The starting design was a 114-residue nanobody directed at the bacterial growth inhibitor PemK, and it was modelled with its CDR2 lying across strands of the target. All structures and outcomes described here were computed, and none has been confirmed by experiment.

Target sequence: MNRGQLLIAVLSGDFGKPRPAVLVQSSALFDAESLLICPMTSEVETASRFRPLIHPTALNGLQEPSVIMTEKVTAVPRRRCRERIGELTPEQIEDLDTALMFVLGLD

Starting design: QVQLQESGGGLVQAGGSLRLSCAASGSITDDNWVGWYRQAPGKQREFVAISLGDSPYYAGSVKGRFTISRDNAKNTVYLQMNSLEPEDTAVYYCNVVKGSRDYWGQGTQVTVSA

Computed backbone of the complex, before any changes:
């Protein structure tokens, strides 16, 4: 598992429906119990400095334009994640990193 | 310890429909991921539809044409396949996740002729 991979995840209290999410934890973490992810939404009008807009590509496996909700970064049990659908491009990872640094006050 | 048996495959003309069933030998609950996967000759297995509880997620190539459902009381998972295309030709596998373990059926052949 690598940072920037997209998975299908079901978050607690978030309508209970499967949605794309981005794996954001360091690849050095081998935690088998939970994954640190940012959920994605197709509500692209909510794009902002901390919600990068990600267009579908063959590599990332998205079915429609989506935003990464970096302000909702959370740990999710591995059993709530199922299918790897793709991965972000290096440019999209840079956008993710910039947004996470902003949200976490590390910039 | 869970056995899965697919049925309902066969030969169908393009534009036709098929309904796949998957009978499980053990209980299926809303906490178990269920899914359908397919593998065409010379290609990797790909997901078709997955579901946790009543909430499905579909591969883009089948969205709007296929519907996954389940009947937990009958320990059965279904795949309704409409508007079939020759590119849907594959062996279809049922999948159930219980605990940390994946269970797979033996597969059922679906062949869509032009």
């Amino acid at each position: 598992m690598n940072r920037g991979q997209l998975l299908i995840a079901v978050l607690s209290g978030d309508f209970g429906k499967p949605r794309p999410a981005v794996l954001v934890q360091s690849s050095a973490l081998f935690d088998a119990e939970s994954l640190l992810i940012c959920p994605m939404t197709s509500e692209v009008e909510t794009a902002s400095r901390f919600r990068p807009l990600i267009h579908p590509t063959a590599l990332n496996g998205l079915q429609e334009p989506s935003v990464i909700m970096t302000e909702k970064v959370t740990a999710v049990p591995r059993r709530r994640c199922r299918e790897r659908i793709g991965e972000l491009t290096p440019e999209q990872i840079e956008d993710l990193d910039t947004a996470l640094m902003f949200v976490l006050g590390l910039d | 310890q869970v056995q899965l048996q697919e049925s309902g495959g066969g030969l169908v003309q393009a534009g036709g429909s098929l309904r796949l069933s998957c009978a499980a030998s053990g209980s299926i609950t809303d906490d178990n991921w269920v899914g359908w996967y397919r593998q065409a000759p010379g290609k990797q297995r790909e997901f078709v539809a997955i579901s946790l509880g009543d909430s499905p997620y579909y591969a883009g190539s089948v969205k709007g044409r296929f519907t996954i459902s389940r009947d937990n009381a009958k320990n059965t998972v279904y795949l309704q396949m409409n508007s079939l295309e020759p590119e849907d030709t594959a062996v279809y596998y049922c999948n159930v996740v219980k605990g940390s373990r994946d269970y797979w059926g033996q597969g059922t052949q679906v062949t869509v002729s032009a």

Residues are numbered sequentially along each chain, not by an antibody scheme. In CDR2, I50, L52 and Y57 covered a nonpolar patch formed by the target's I8, V10 and P20, while S55 lay against its K17 and P18. Y57 and the backbone of Y58 hydrogen-bonded to the target's Q63. W33 of CDR1 rested on the target's V10, P18 and R82 and hydrogen-bonded to the backbone of R79. In CDR3, N95 and D102 engaged the target's R82, and framework residues Y37 and F47 met its E83. This design was the first baseline, the best so far, on which changes were made.

Introduced into the binder, I50Y/S55I/Y57L gave a predicted affinity that was severely compromised. No reliable pose emerged. The changes put a bulkier ring where I50 had fitted against the target's I8 and R82, removed the serine hydroxyl near G16, and took away the ring that had covered I8 and P20. Any of these could have disturbed the fit.

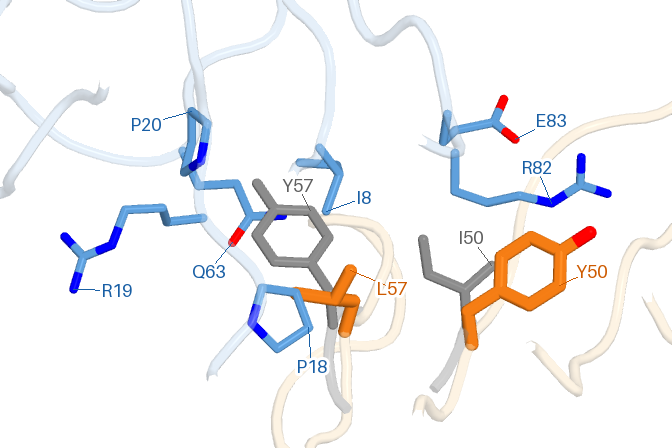
Y57L and I50Y are laid onto the baseline pose near target I8, P20 and R82, with old side chains gray, new ones orange and target residues blue. Throughout, dashed lines are the polar contacts of just the one model drawn; the text goes by what most predictions agree on, which may be fewer bonds.

As a result of L52F/S55V/P56I, much of the predicted affinity was lost. The variant could not be placed with confidence. L52 had touched the target's V10, and S55 had hydrogen-bonded to the backbone of G16. P56 only grazed the target's P18, but proline restricts the backbone, so replacing it may have altered the shape of CDR2.

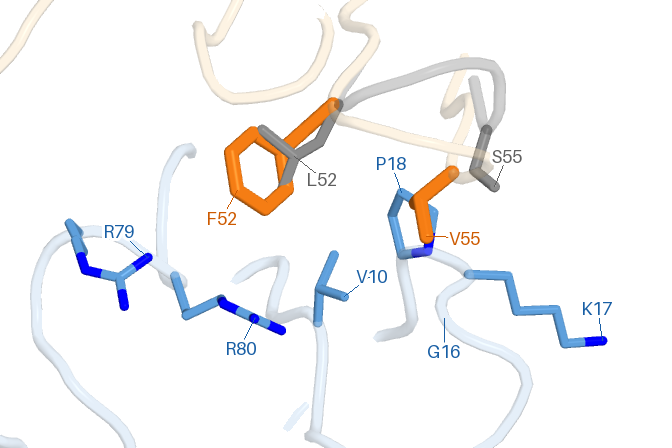
S55V and L52F are laid onto the baseline pose near target V10, G16 and P18.

Against Y57R/Y58R, the baseline was predicted to be by far the better binder. The variant's position on the target was uncertain. Y58 had bonded to the target's Q63 through its backbone, which arginine could also do, whereas Y57 had used its ring. A flexible, charged side chain was probably a poor cover for the target's I8 and P20.

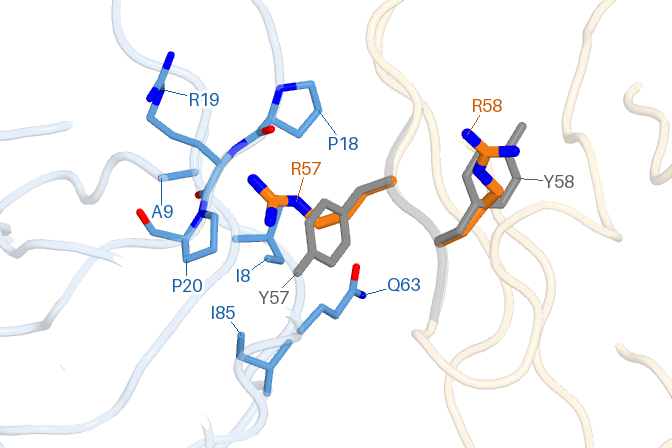
Y57R and Y58R are laid onto the baseline pose near target I8, P20 and Q63.

Next came W33L/D102W, and the resulting design was expected to bind far more loosely than the baseline. It found no dependable pose. Leucine offers less surface than the indole that had spanned the target's V10, P18 and R82, and it has no side-chain hydrogen-bond donor for R79. Tryptophan at 102, meanwhile, could not keep the salt bridge to R82.

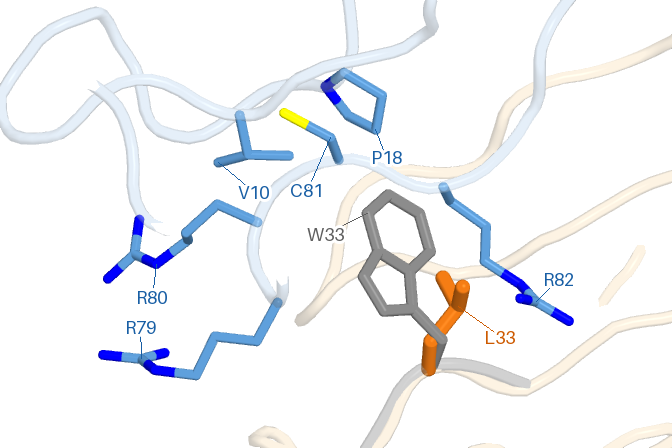
W33L is laid onto the baseline pose near target V10, P18, R79 and R82.

For the S55V/P56T/Y57E variant, the result was a large loss in predicted binding. Its placement remained unresolved. Glutamate brought a charge to the position that had covered the target's I8 and P20, and shedding water there would probably be costly. The loss of the neighboring serine and proline may have contributed too.

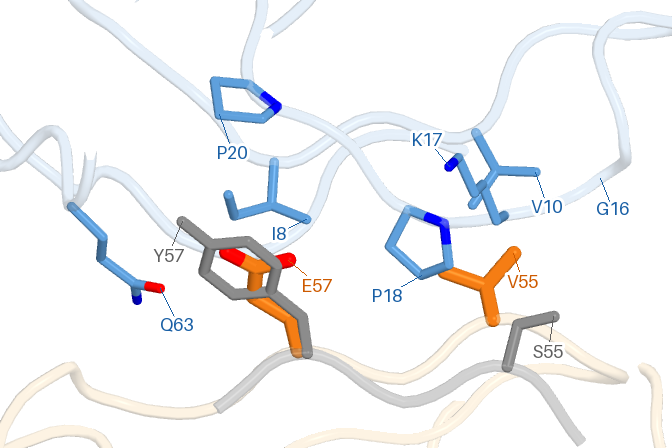
Y57E and S55V are laid onto the baseline pose near target I8, P18 and P20.

The computed verdict on S55H/Y57I/N95L was a greatly impaired binder. No convincing complex formed. Isoleucine kept position 57 nonpolar but lacked a flat ring, and histidine added bulk beside the target's K17 and P18. Leucine at 95, in CDR3, could not accept the hydrogen bond that asparagine had taken from the target's R82.

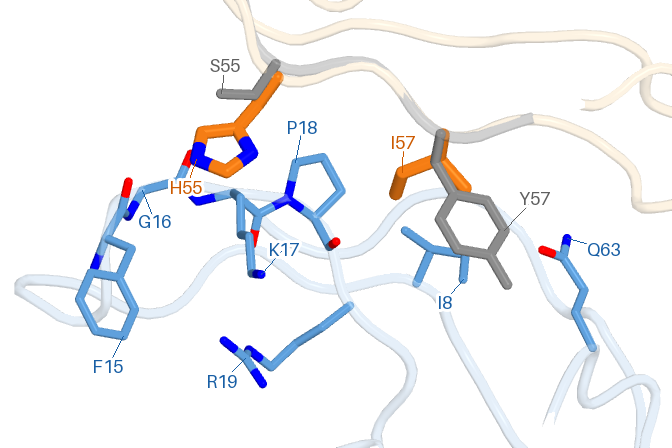
Y57I and S55H are laid onto the baseline pose near target I8, G16 and P18.

With I50M/L52G/Y57P in the binder, predicted affinity was heavily compromised. The new contacts could not be read reliably. All three positions had covered the target's nonpolar strand residues. Methionine remained hydrophobic, but glycine left no side chain for V10, and proline both removed the ring over I8 and P20 and constrained the backbone.

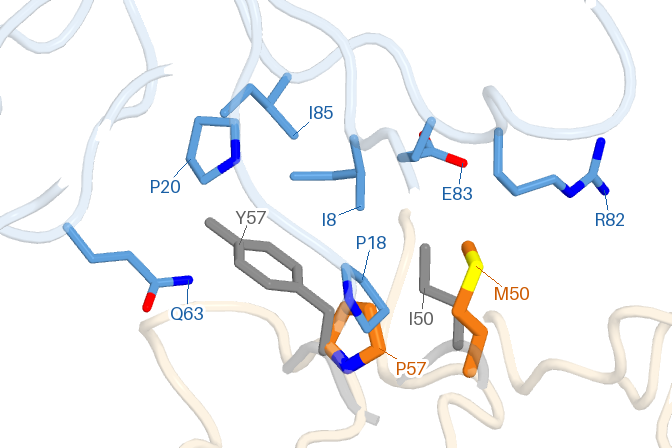
I50M and Y57P are laid onto the baseline pose near target I8, P20 and R82.

Following S55K/D102S, predicted affinity fell. The binder adopted a different pose, in which K55 made no lasting contact and S102 only brushed the target's E91. The salt bridge from D102 to R82 was gone, and a lysine at 55 may have been repelled by the target's K17 in the original arrangement.

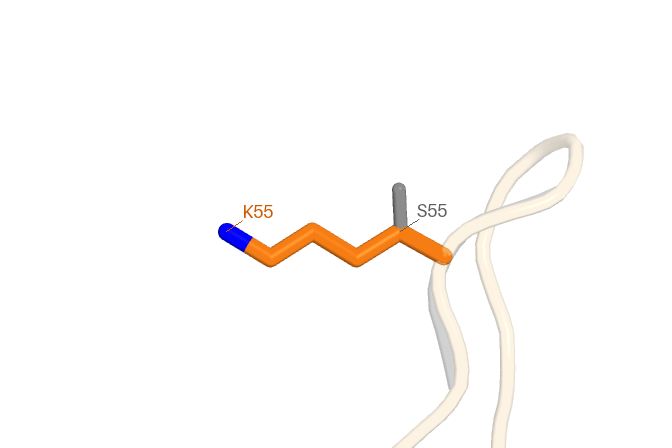
S55K is shown with the old binder laid onto the new pose, where no target residue is close enough to be drawn.

With D30S/L52I/S55W, the baseline was roughly matched in predicted binding, and it stayed in place. W55 still lay against the target's K17 and P18, though without serine's hydrogen bond to G16. I52 only skimmed V10 and P18, and S30 in CDR1, previously out of steady contact, grazed the target's F15. Position 55 could apparently accommodate a large side chain, so bulk there was unlikely to explain the earlier losses by itself.

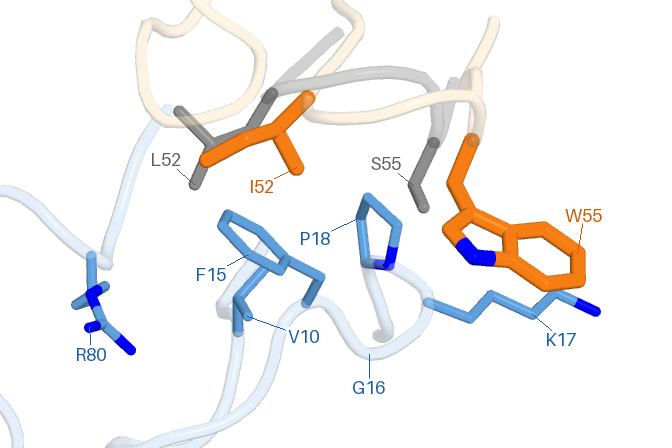
S55W and L52I are shown near target V10, K17 and P18.

When L52F/P56T/Y57F was evaluated, the design was predicted to be a much looser binder than the baseline. Its pose was unreliable. Both phenylalanines were chemically reasonable partners for the target's V10, I8 and P20, so the old contacts offered no clear explanation. As in two earlier variants that lost heavily, P56 had been replaced.

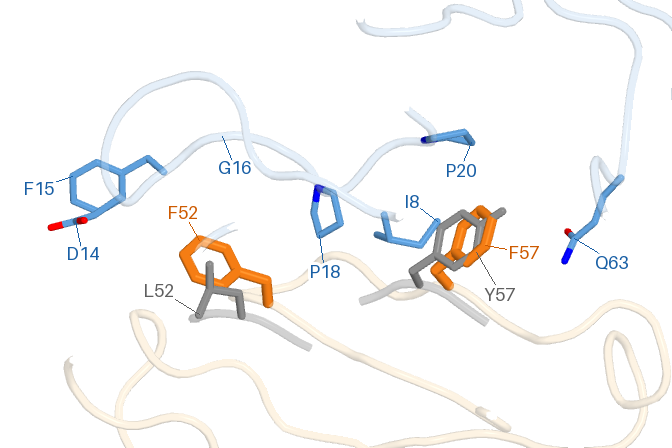
Y57F and L52F are shown near target I8, P18 and P20.

For V97E/G99E/R101N, all in CDR3, the result was a predicted gain over the baseline. V97 had scarcely reached the target's R82, whereas the longer E97 packed against it. Positions 99 and 101 made no steady contact before or after. Adding two acids and removing an arginine plausibly suited the positive charge of the target's R79 and R82, although no change was tested alone. This variant became the baseline.

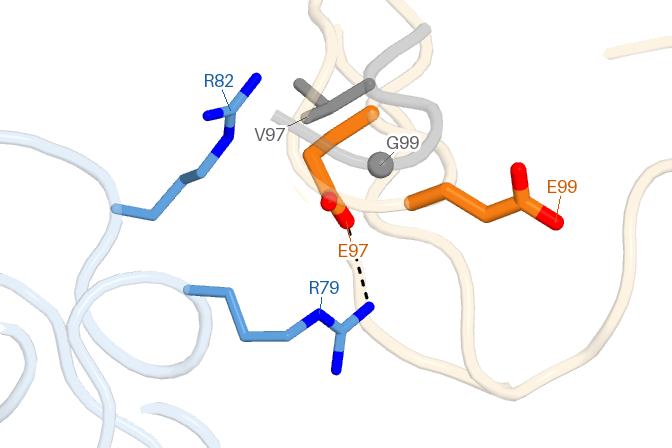
V97E and G99E are shown near target R79 and R82.

The verdict on D31W/W33T/N95E was a binder predicted to be severely impaired. It had no trustworthy pose. D31 in CDR1 had only brushed the target's R79, but threonine was far too small to reproduce the reach of W33 across V10, P18 and R82. Glutamate at 95 suited R82 in charge, yet it was longer than the asparagine that had bonded there.

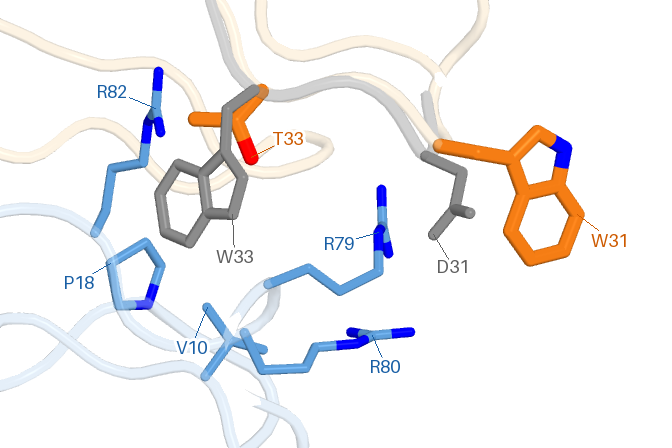
W33T and D31W are laid onto the baseline pose near target V10, R79 and R82.

Introduced together, L52F/Y57F gave an improved predicted affinity. F52 kept the contact with the target's V10 and also reached R80, whose side chain can lie along an aromatic ring. F57 still covered I8 and P20, though it gave up the contact that Y57 had made with P18 in the baseline. Elsewhere, W33 gained contact with the target's R80 and I50 with its E83.

The same pair had fared badly alongside P56T. That suggested a role for the proline, but CDR3 had also changed in the meantime, so the comparison was not clean. Both phenylalanines were carried into the new baseline.

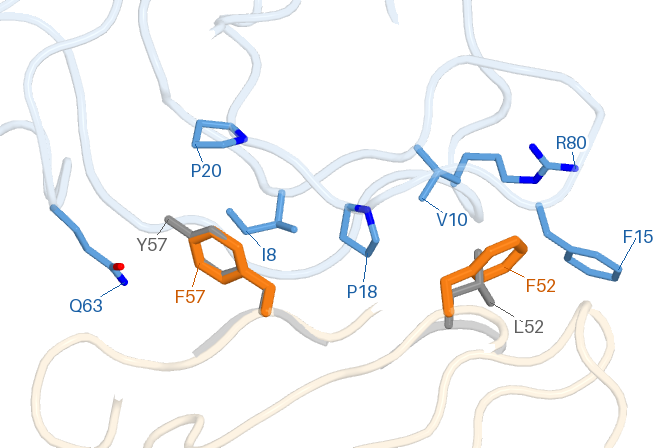
Y57F and L52F are shown near target I8, V10, P20 and R80.

As a result of F57Y/S100T, predicted affinity was lost, and the baseline stood. Y57 covered the target's I8 and P20 and regained P18. In CDR3, however, T100 lacked the light contact that S100 had made with the target's R79, and a salt bridge that E97 had formed with R79 in the baseline disappeared. The loss therefore seemed more likely to arise in CDR3 than at position 57.

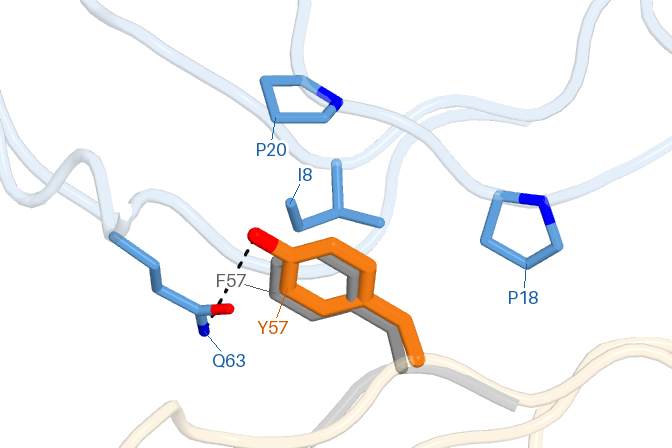
F57Y is shown near target I8, P18 and P20.

With F52W/F57Y, the baseline was predicted to be outperformed. The larger indole of W52 retained the target's V10 and R80 and added P18, while Y57 covered I8 and P20 as phenylalanine had. The gain came despite the loss of a salt bridge between the binder's D31 and the target's R79. Broader packing at 52 was the likelier cause, though it was not isolated. This variant became the baseline.

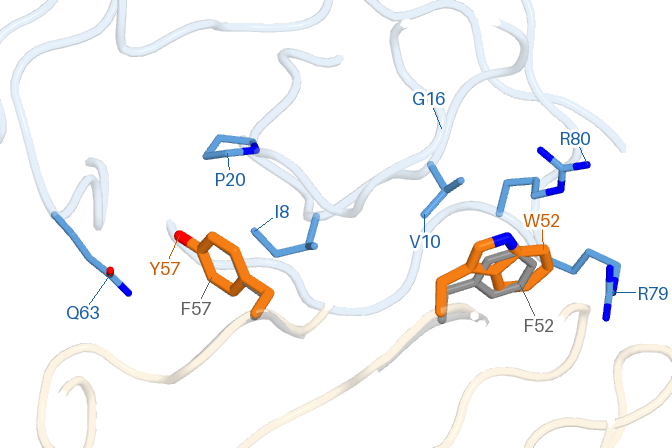
F52W and F57Y are shown near target I8, V10, P20 and R80.

When W33E/E97Y was evaluated, the design was expected to bind far more loosely than the baseline. No pose could be assigned with confidence. W33 had lain against the target's V10, P18, R80 and R82, a surface that glutamate could hardly cover despite its complementary charge. Tyrosine at 97 also removed the acid that had paired with R79.

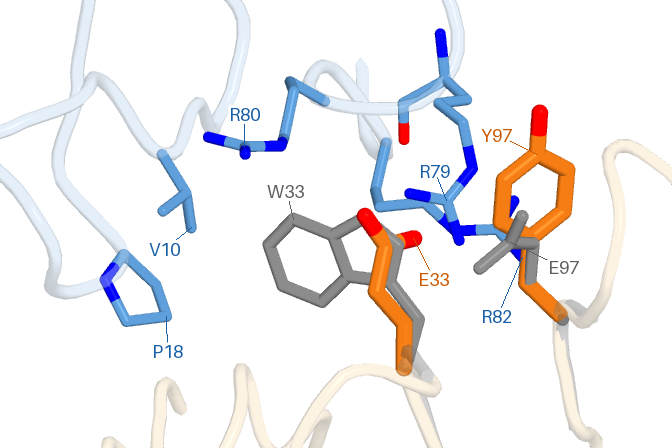
W33E and E97Y are laid onto the baseline pose near target V10, R79 and R82.

The best design overall was thus the F52W/F57Y variant. Because position 57 had returned to tyrosine, it differed from the start only by L52W/V97E/G99E/R101N. Its interface was modelled with confidence, and its predicted binding was far better than that of the starting design.

Final design: QVQLQESGGGLVQAGGSLRLSCAASGSITDDNWVGWYRQAPGKQREFVAISWGDSPYYAGSVKGRFTISRDNAKNTVYLQMNSLEPEDTAVYYCNVEKESNDYWGQGTQVTVSA

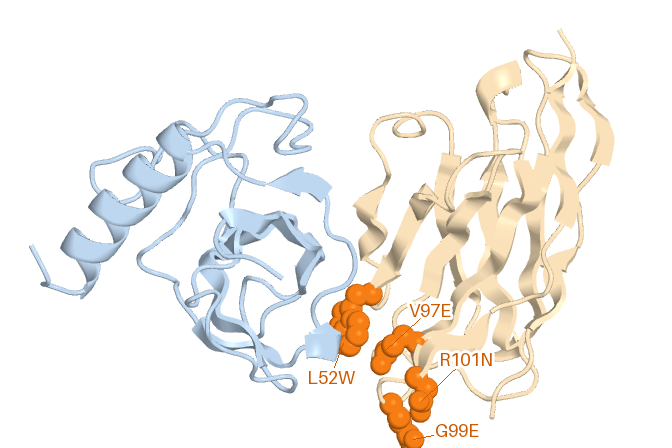
The whole final complex is shown with the target pale blue, the binder pale orange and the side chains that differ from the start as orange spheres.

Against this target, the predictions favor aromatic cover for the nonpolar patch and acidic or polar partners for the adjacent arginines. On the binder, they favor tryptophan at 33 and a large aromatic at 52 over the target's V10, P18 and R80, with I50 and either tyrosine or phenylalanine at 57 over the neighboring surface around I8. In CDR3 they favor E97 for the target's R79, and N95 and D102 for its R82. Y37 and F47 at the target's E83, and the backbone bond from Y58 to Q63, complete the interface, though the two framework residues were never varied. Position 55 appeared more tolerant, accepting serine or tryptophan.

The predictions argue against replacing W33, putting a charged or nonaromatic residue at 57, removing P56, or giving up the binder's partners for R79 and R82. Since every variant combined several changes, these preferences are inferences from recurring patterns.